User: How does this starting design, a 65-residue minibinder, sit on its target, a bacterial HigA-family addiction module antidote protein?

Target: MHNPPHPGELLHDLWLEPMGLSITAAAKHLHVSRKTLSEIVNGKAAISSEMAVRLELAFGKSAASWLAHQAEYDLWQLKSKRQDLDITRLAPVAA

Starting design: MSEAEREAIEEVRRLFEAYLESGDEASLAEFIRTAREKVDEYPGWEIYVELRRFLKEALEARRRR

The two are predicted to dock like this:
Amino acid sequence: MHNPPHPGELLHDLWLEPMGLSITAAAKHLHVSRKTLSEIVNGKAAISSEMAVRLELAFGKSAASWLAHQAEYDLWQLKSKRQDLDITRLAPVAA
Amino acid sequence: MSEAEREAIEEVRRLFEAYLESGDEASLAEFIRTAREKVDEYPGWEIYVELRRFLKEALEARRRR
Repeated sequence: MHNPPHPGELLHDLWLEPMGLSITAAAKHLHVSRKTLSEIVNGKAAISSEMAVRLELAFGKSAASWLAHQAEYDLWQLKSKRQDLDITRLAPVAA
Repeated sequence: MSEAEREAIEEVRRLFEAYLESGDEASLAEFIRTAREKVDEYPGWEIYVELRRFLKEALEARRRR
């Protein structure tokens, strides 16, 4: 696989699974709904800044590193669509 | 991949192999703790994909015990 995996996979593989921690139990500890956490783990939703802080507090991986992985994933998903945005670089001349 | 990232992967590989040899829970915990540190230090997805291979094998070996 050459595409970046969603950071929710990292959460599952390095924390939830080895700890034997269910999505339901983890969501309770994080004070979020099961649905909210499940969507992140399954790659359906992004890790927000607030969620990154909750994950840092609970699991120790820094909020900044969670957000860096999320940003790389998001940018990779847009890579094939960049031309469709039809945006050219603005000239350096001030208005 | 940087030389520092390759060295990090090798460090975790040695801990993974130590767990496979010993089978004890302390070795597994050290392997997982170190893997968690490396994905924090190197937040790019490439190092995580490599460490995931070791982790899946370690957890499978644990289940067989």

Advisor: Its second helix lies against target L14, W15 and the K61 region. Its third runs from the target's N-terminal prolines to the acidic E9, D13 and E17. All structures and outcomes here are computed, and none has been measured.

User: Binder R36 touches target W15 and hydrogen-bonds to the L14 backbone. What does R36Y do?

Advisor: Predicted affinity falls sharply. Tyrosine keeps these contacts, so they don't explain the drop, though binder D40 loses hydrogen bonds to target S62 and S65.

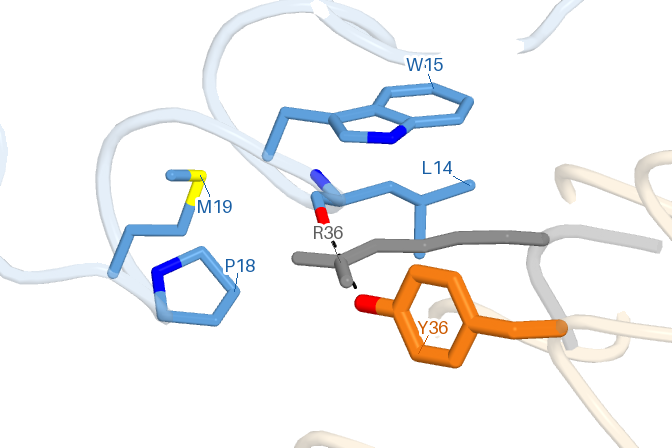
R36Y, with the old side chain gray, the new orange, and target L14, W15, P18 and M19 blue. These views use one predicted model apiece and draw its polar contacts as dashes; only those that persist from model to model count as bonds in the text.

User: And W45I, in helix 3, where tryptophan meets target H2, P4, P5 and E72?

Advisor: This variant outperforms the start in silico and becomes the parent sequence. Isoleucine trades target H2 for M1, H69 and Y73, and its backbone hydrogen-bonds to E72. A compact hydrophobic group may fit better here.

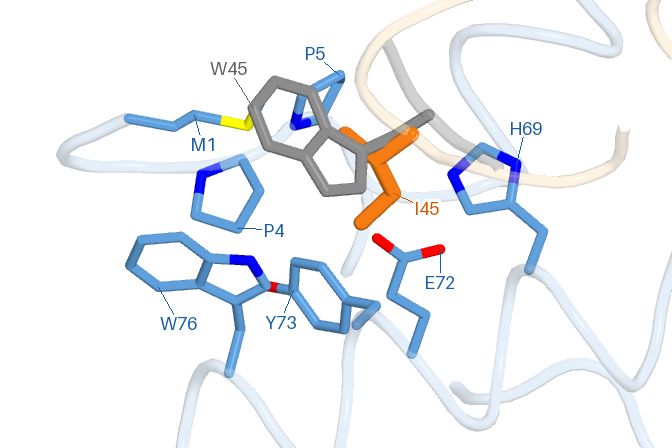
W45I among target M1, P4, P5, H69 and E72.

User: What about R36Q, at the arginine contacting target L14 and W15?

Advisor: Predicted binding is reduced. Glutamine preserves those contacts, but binder K56 loses its salt bridge to target E17, which may contribute.

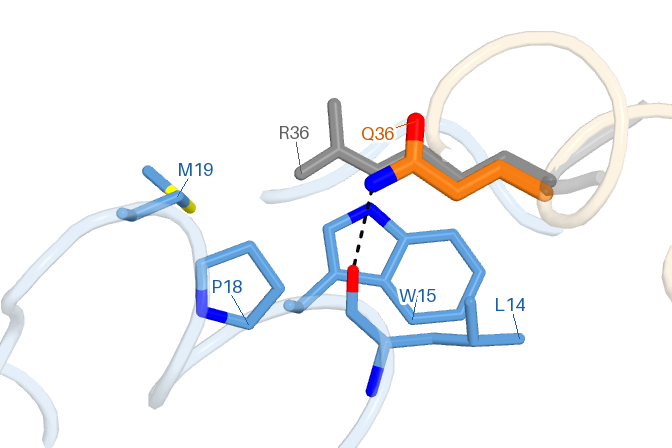
R36Q beside target L14 and W15.

User: Y48F, R52Y, K56A and L59A? The originals line target P5, E9, L10, D13, E17 and H69.

Advisor: The variant is a far poorer predicted binder, with no reliable placement. Removing positive charges opposite an acidic surface is a plausible cause.

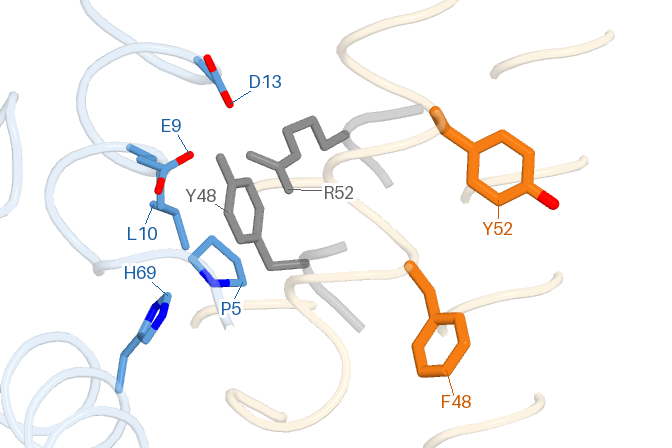
Y48F and R52Y laid onto the earlier pose, near target E9 and D13.

User: I45F, R52W, L55N and K56H? Binder I45 sits between target P4 and H69, while the others cover P5, E9, D13, L14 and E17.

Advisor: It underperforms badly in silico, and its position is uncertain. Added bulk and lost salt bridges could both matter.

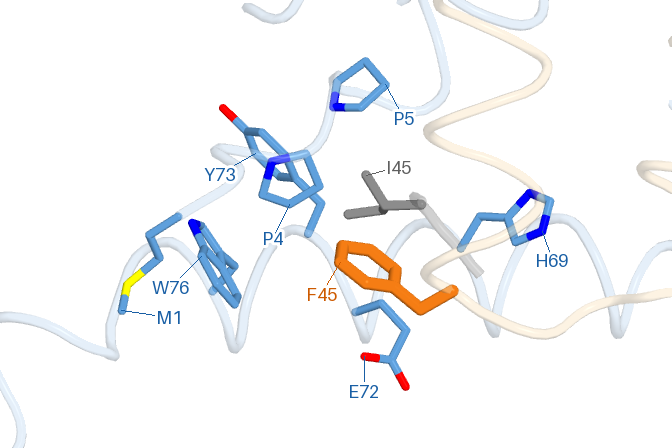
I45F among target P4, P5, H69 and E72.

User: Binder L59 rests against target E17. How does L59E fare?

Advisor: It is predicted to bind much more weakly. Glutamate finds no lasting contact, probably because target E17 repels it.

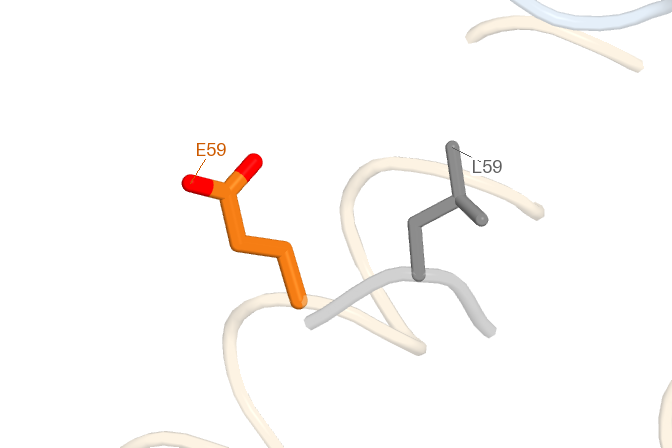
L59E, with the old binder laid onto the new pose.

User: Y48L with R52K? Binder Y48 hydrogen-bonds to target E9, L10 and D13, and R52 forms a salt bridge with E9.

Advisor: Predicted affinity rises, and both mutations join the parent sequence. Leucine touches target P5 and H69, while lysine reaches P5 and the N3 backbone. Binder I32, A35 and R36 settle against target L14, perhaps outweighing the lost polar bonds.

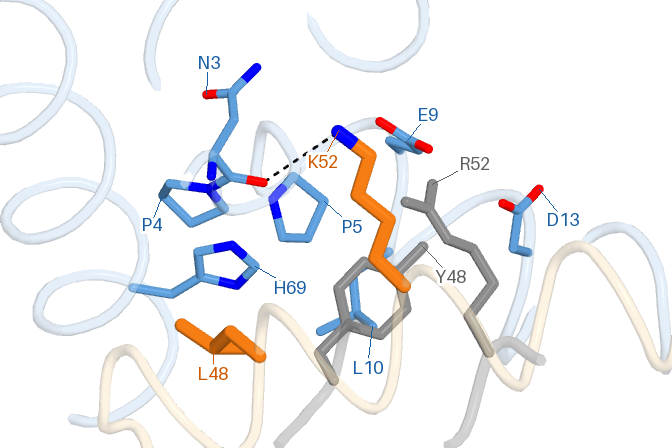
Y48L and R52K near target N3, P5, E9 and H69.

User: E3R with D40R? Binder E3 lies off the interface, while D40 touches target K61 and hydrogen-bonds to S62 and S65.

Advisor: Predicted binding is greatly reduced. Binder R3 stays unengaged, and R40 exchanges the serine bonds for one to the target's F59 backbone.

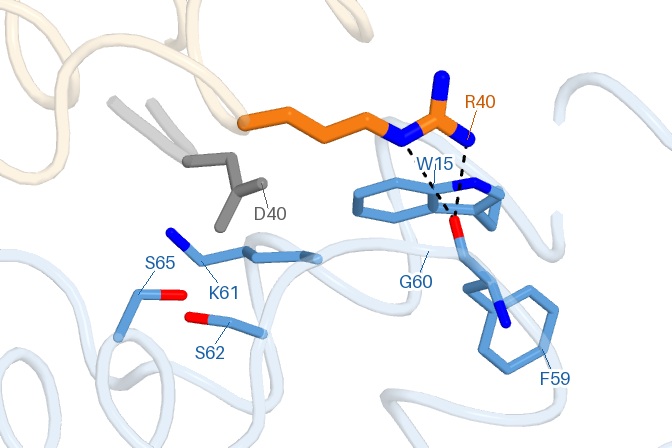
D40R near target F59, K61, S62 and S65.

User: And D40R alone, replacing that serine-bonding aspartate?

Advisor: It also underperforms heavily in silico, with the same contact changes, so E3R isn't needed for the drop. In this setting, the new backbone bond apparently cannot replace aspartate's bonds.

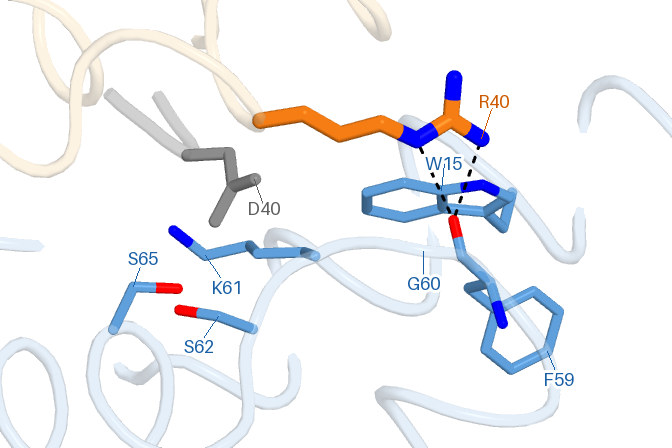
D40R beside target F59, G60 and S62.

User: Binder V39 touches target L10, and its backbone bonds to K61. What about V39A?

Advisor: Predicted affinity falls steeply. Alanine's backbone bonds to target K61 and S65, but the L10 contact goes, and binder I32 and A35 leave target L14. The smaller side chain may leave a gap in this pose.

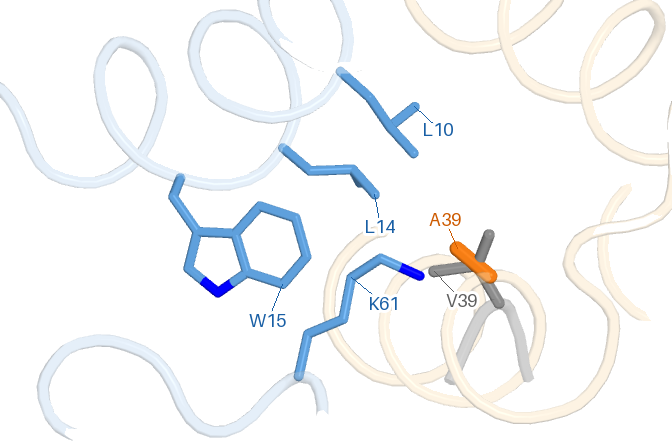
V39A near target L10, L14, W15 and K61.

User: R36H, I45R, K52R and L59M? In order, the originals contact target L14 and W15, P4 and W76, N3 and P5, and D13 and E17.

Advisor: This is a much poorer predicted binder. The pose shifts: H36 keeps its partners, the new arginines pair with target E9 and D13, and M59 meets target P18. Salt bridges seemingly don't compensate for disturbed packing.

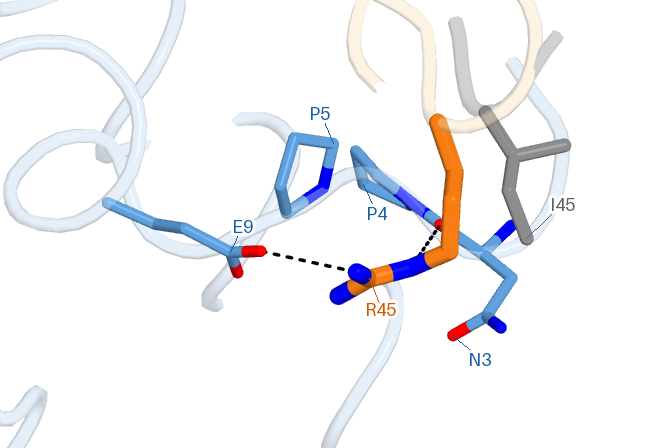
I45R near target P5 and E9, with the old binder laid onto the new pose.

User: D40R with P43D? Binder D40 bonds to target S62 and S65, and loop residue P43 touches target A68.

Advisor: The pair is predicted to bind more weakly. The binder moves, and D43 contacts target S62 and S65, but R40 has no stable partner. Binder R36 also loses its bond to target L14, a possible cost.

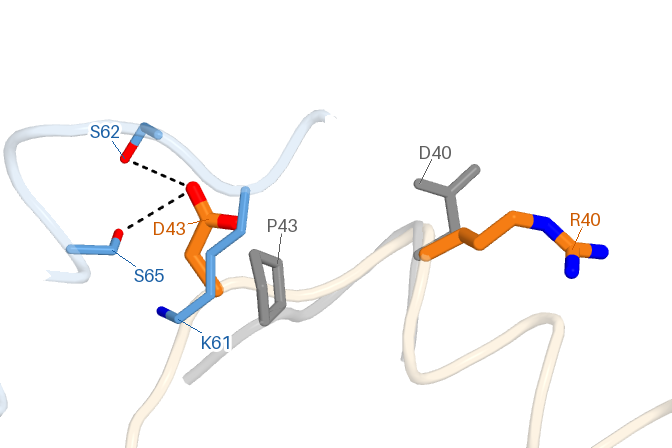
P43D and D40R near target K61, S62 and S65, with the old binder laid onto the new pose.

User: R36L, V39Q, P43Y and V49S? These positions touch target L14 and W15, L10 and K61, A68, and H2 and P4, respectively.

Advisor: Predicted binding is severely reduced, and no dependable pose emerges. No single mutation can be blamed.

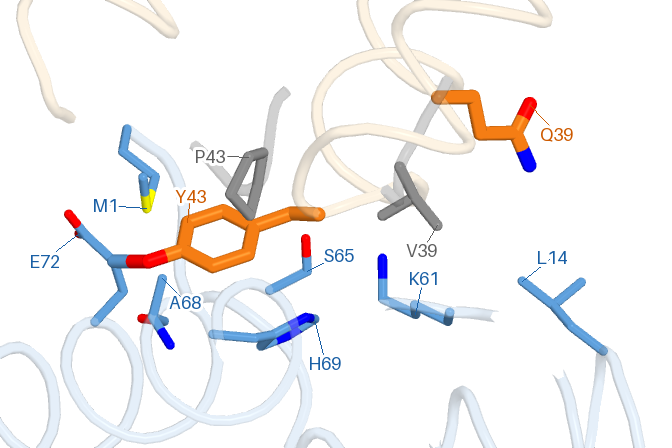
P43Y and V39Q with target L14, K61, S65 and A68.

User: I9L, D40E, I45L and L48Y? Binder I9 is off the interface, D40 bonds to the target serines, I45 touches target P4 and W76, and L48 meets target P5 and H69.

Advisor: The variant underperforms in silico. In a shifted pose, E40 pairs with target K61, L45 meets target N3 and P5, and Y48 bonds to target D13, while L9 stays unengaged. These contacts don't clearly explain the decline.

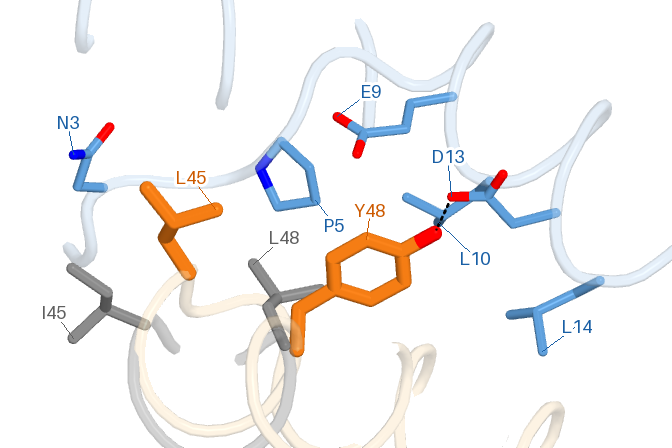
L48Y and I45L near target N3, P5 and D13, with the old binder laid onto the new pose.

User: F16K, R36Q, V39A and D40R? Binder F16 has no lasting target contact, while the others engage target L10, L14, W15, K61, S62 and S65.

Advisor: Predicted binding is improved, making this the parent sequence. The binder shifts, with Q36 and A39 against target W15, and R40 touching target G60 and bonding to the F59 backbone. Each helix 2 mutation lowered predicted affinity alone, so they may suit the new pose only together. F16K could also contribute.

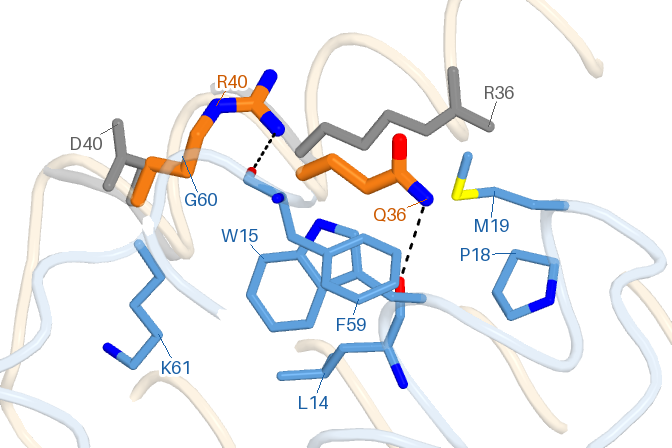
D40R and R36Q near target L14, W15, F59 and G60, with the old binder laid onto the new pose.

User: A39V with I45Q? Binder A39 contacts target W15 and K61, and I45 touches target M1, P4, H69 and E72.

Advisor: Predicted affinity falls. Valine adds contact with target L14, and glutamine hydrogen-bonds to H69 and E72. However, binder L48 leaves target L10 and L14, suggesting a cost in hydrophobic packing.

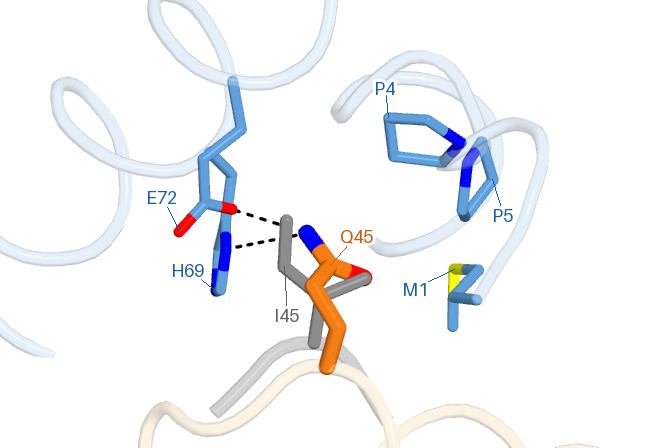
I45Q among target M1, P4, H69 and E72.

User: Which design is best overall?

Advisor: The one carrying F16K, R36Q, V39A, D40R, W45I, Y48L and R52K. It has a confidently modelled interface and is predicted to bind far more tightly than the start.

Final design: MSEAEREAIEEVRRLKEAYLESGDEASLAEFIRTAQEKAREYPGIEILVELKRFLKEALEARRRR

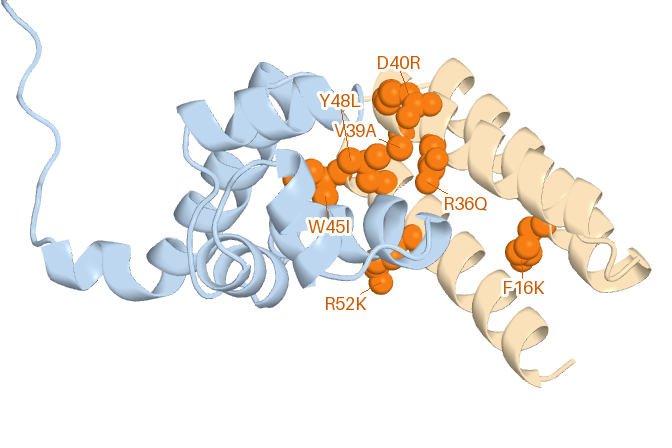
The final complex, with the target pale blue, the binder pale orange and mutated side chains as orange spheres.

User: What does this target want from a binder?

Advisor: The predictions favor aliphatic side chains along helix 3: I45 between the target's N-terminus and H69, L48 against target L10 and L14, and L55 and L59 near target P18. Beside them, they favor positive charges at binder 52, 56 and 63, facing target E9, D13 and E17.

On helix 2, they favor Q36, A39 and R40 as a set, covering target W15 and hydrogen-bonding to L14, F59 and K61. They disfavor making those changes singly, tyrosine at binder 36, glutamate at 59, and combinations that strip helix 3's positive charges or make position 45 polar.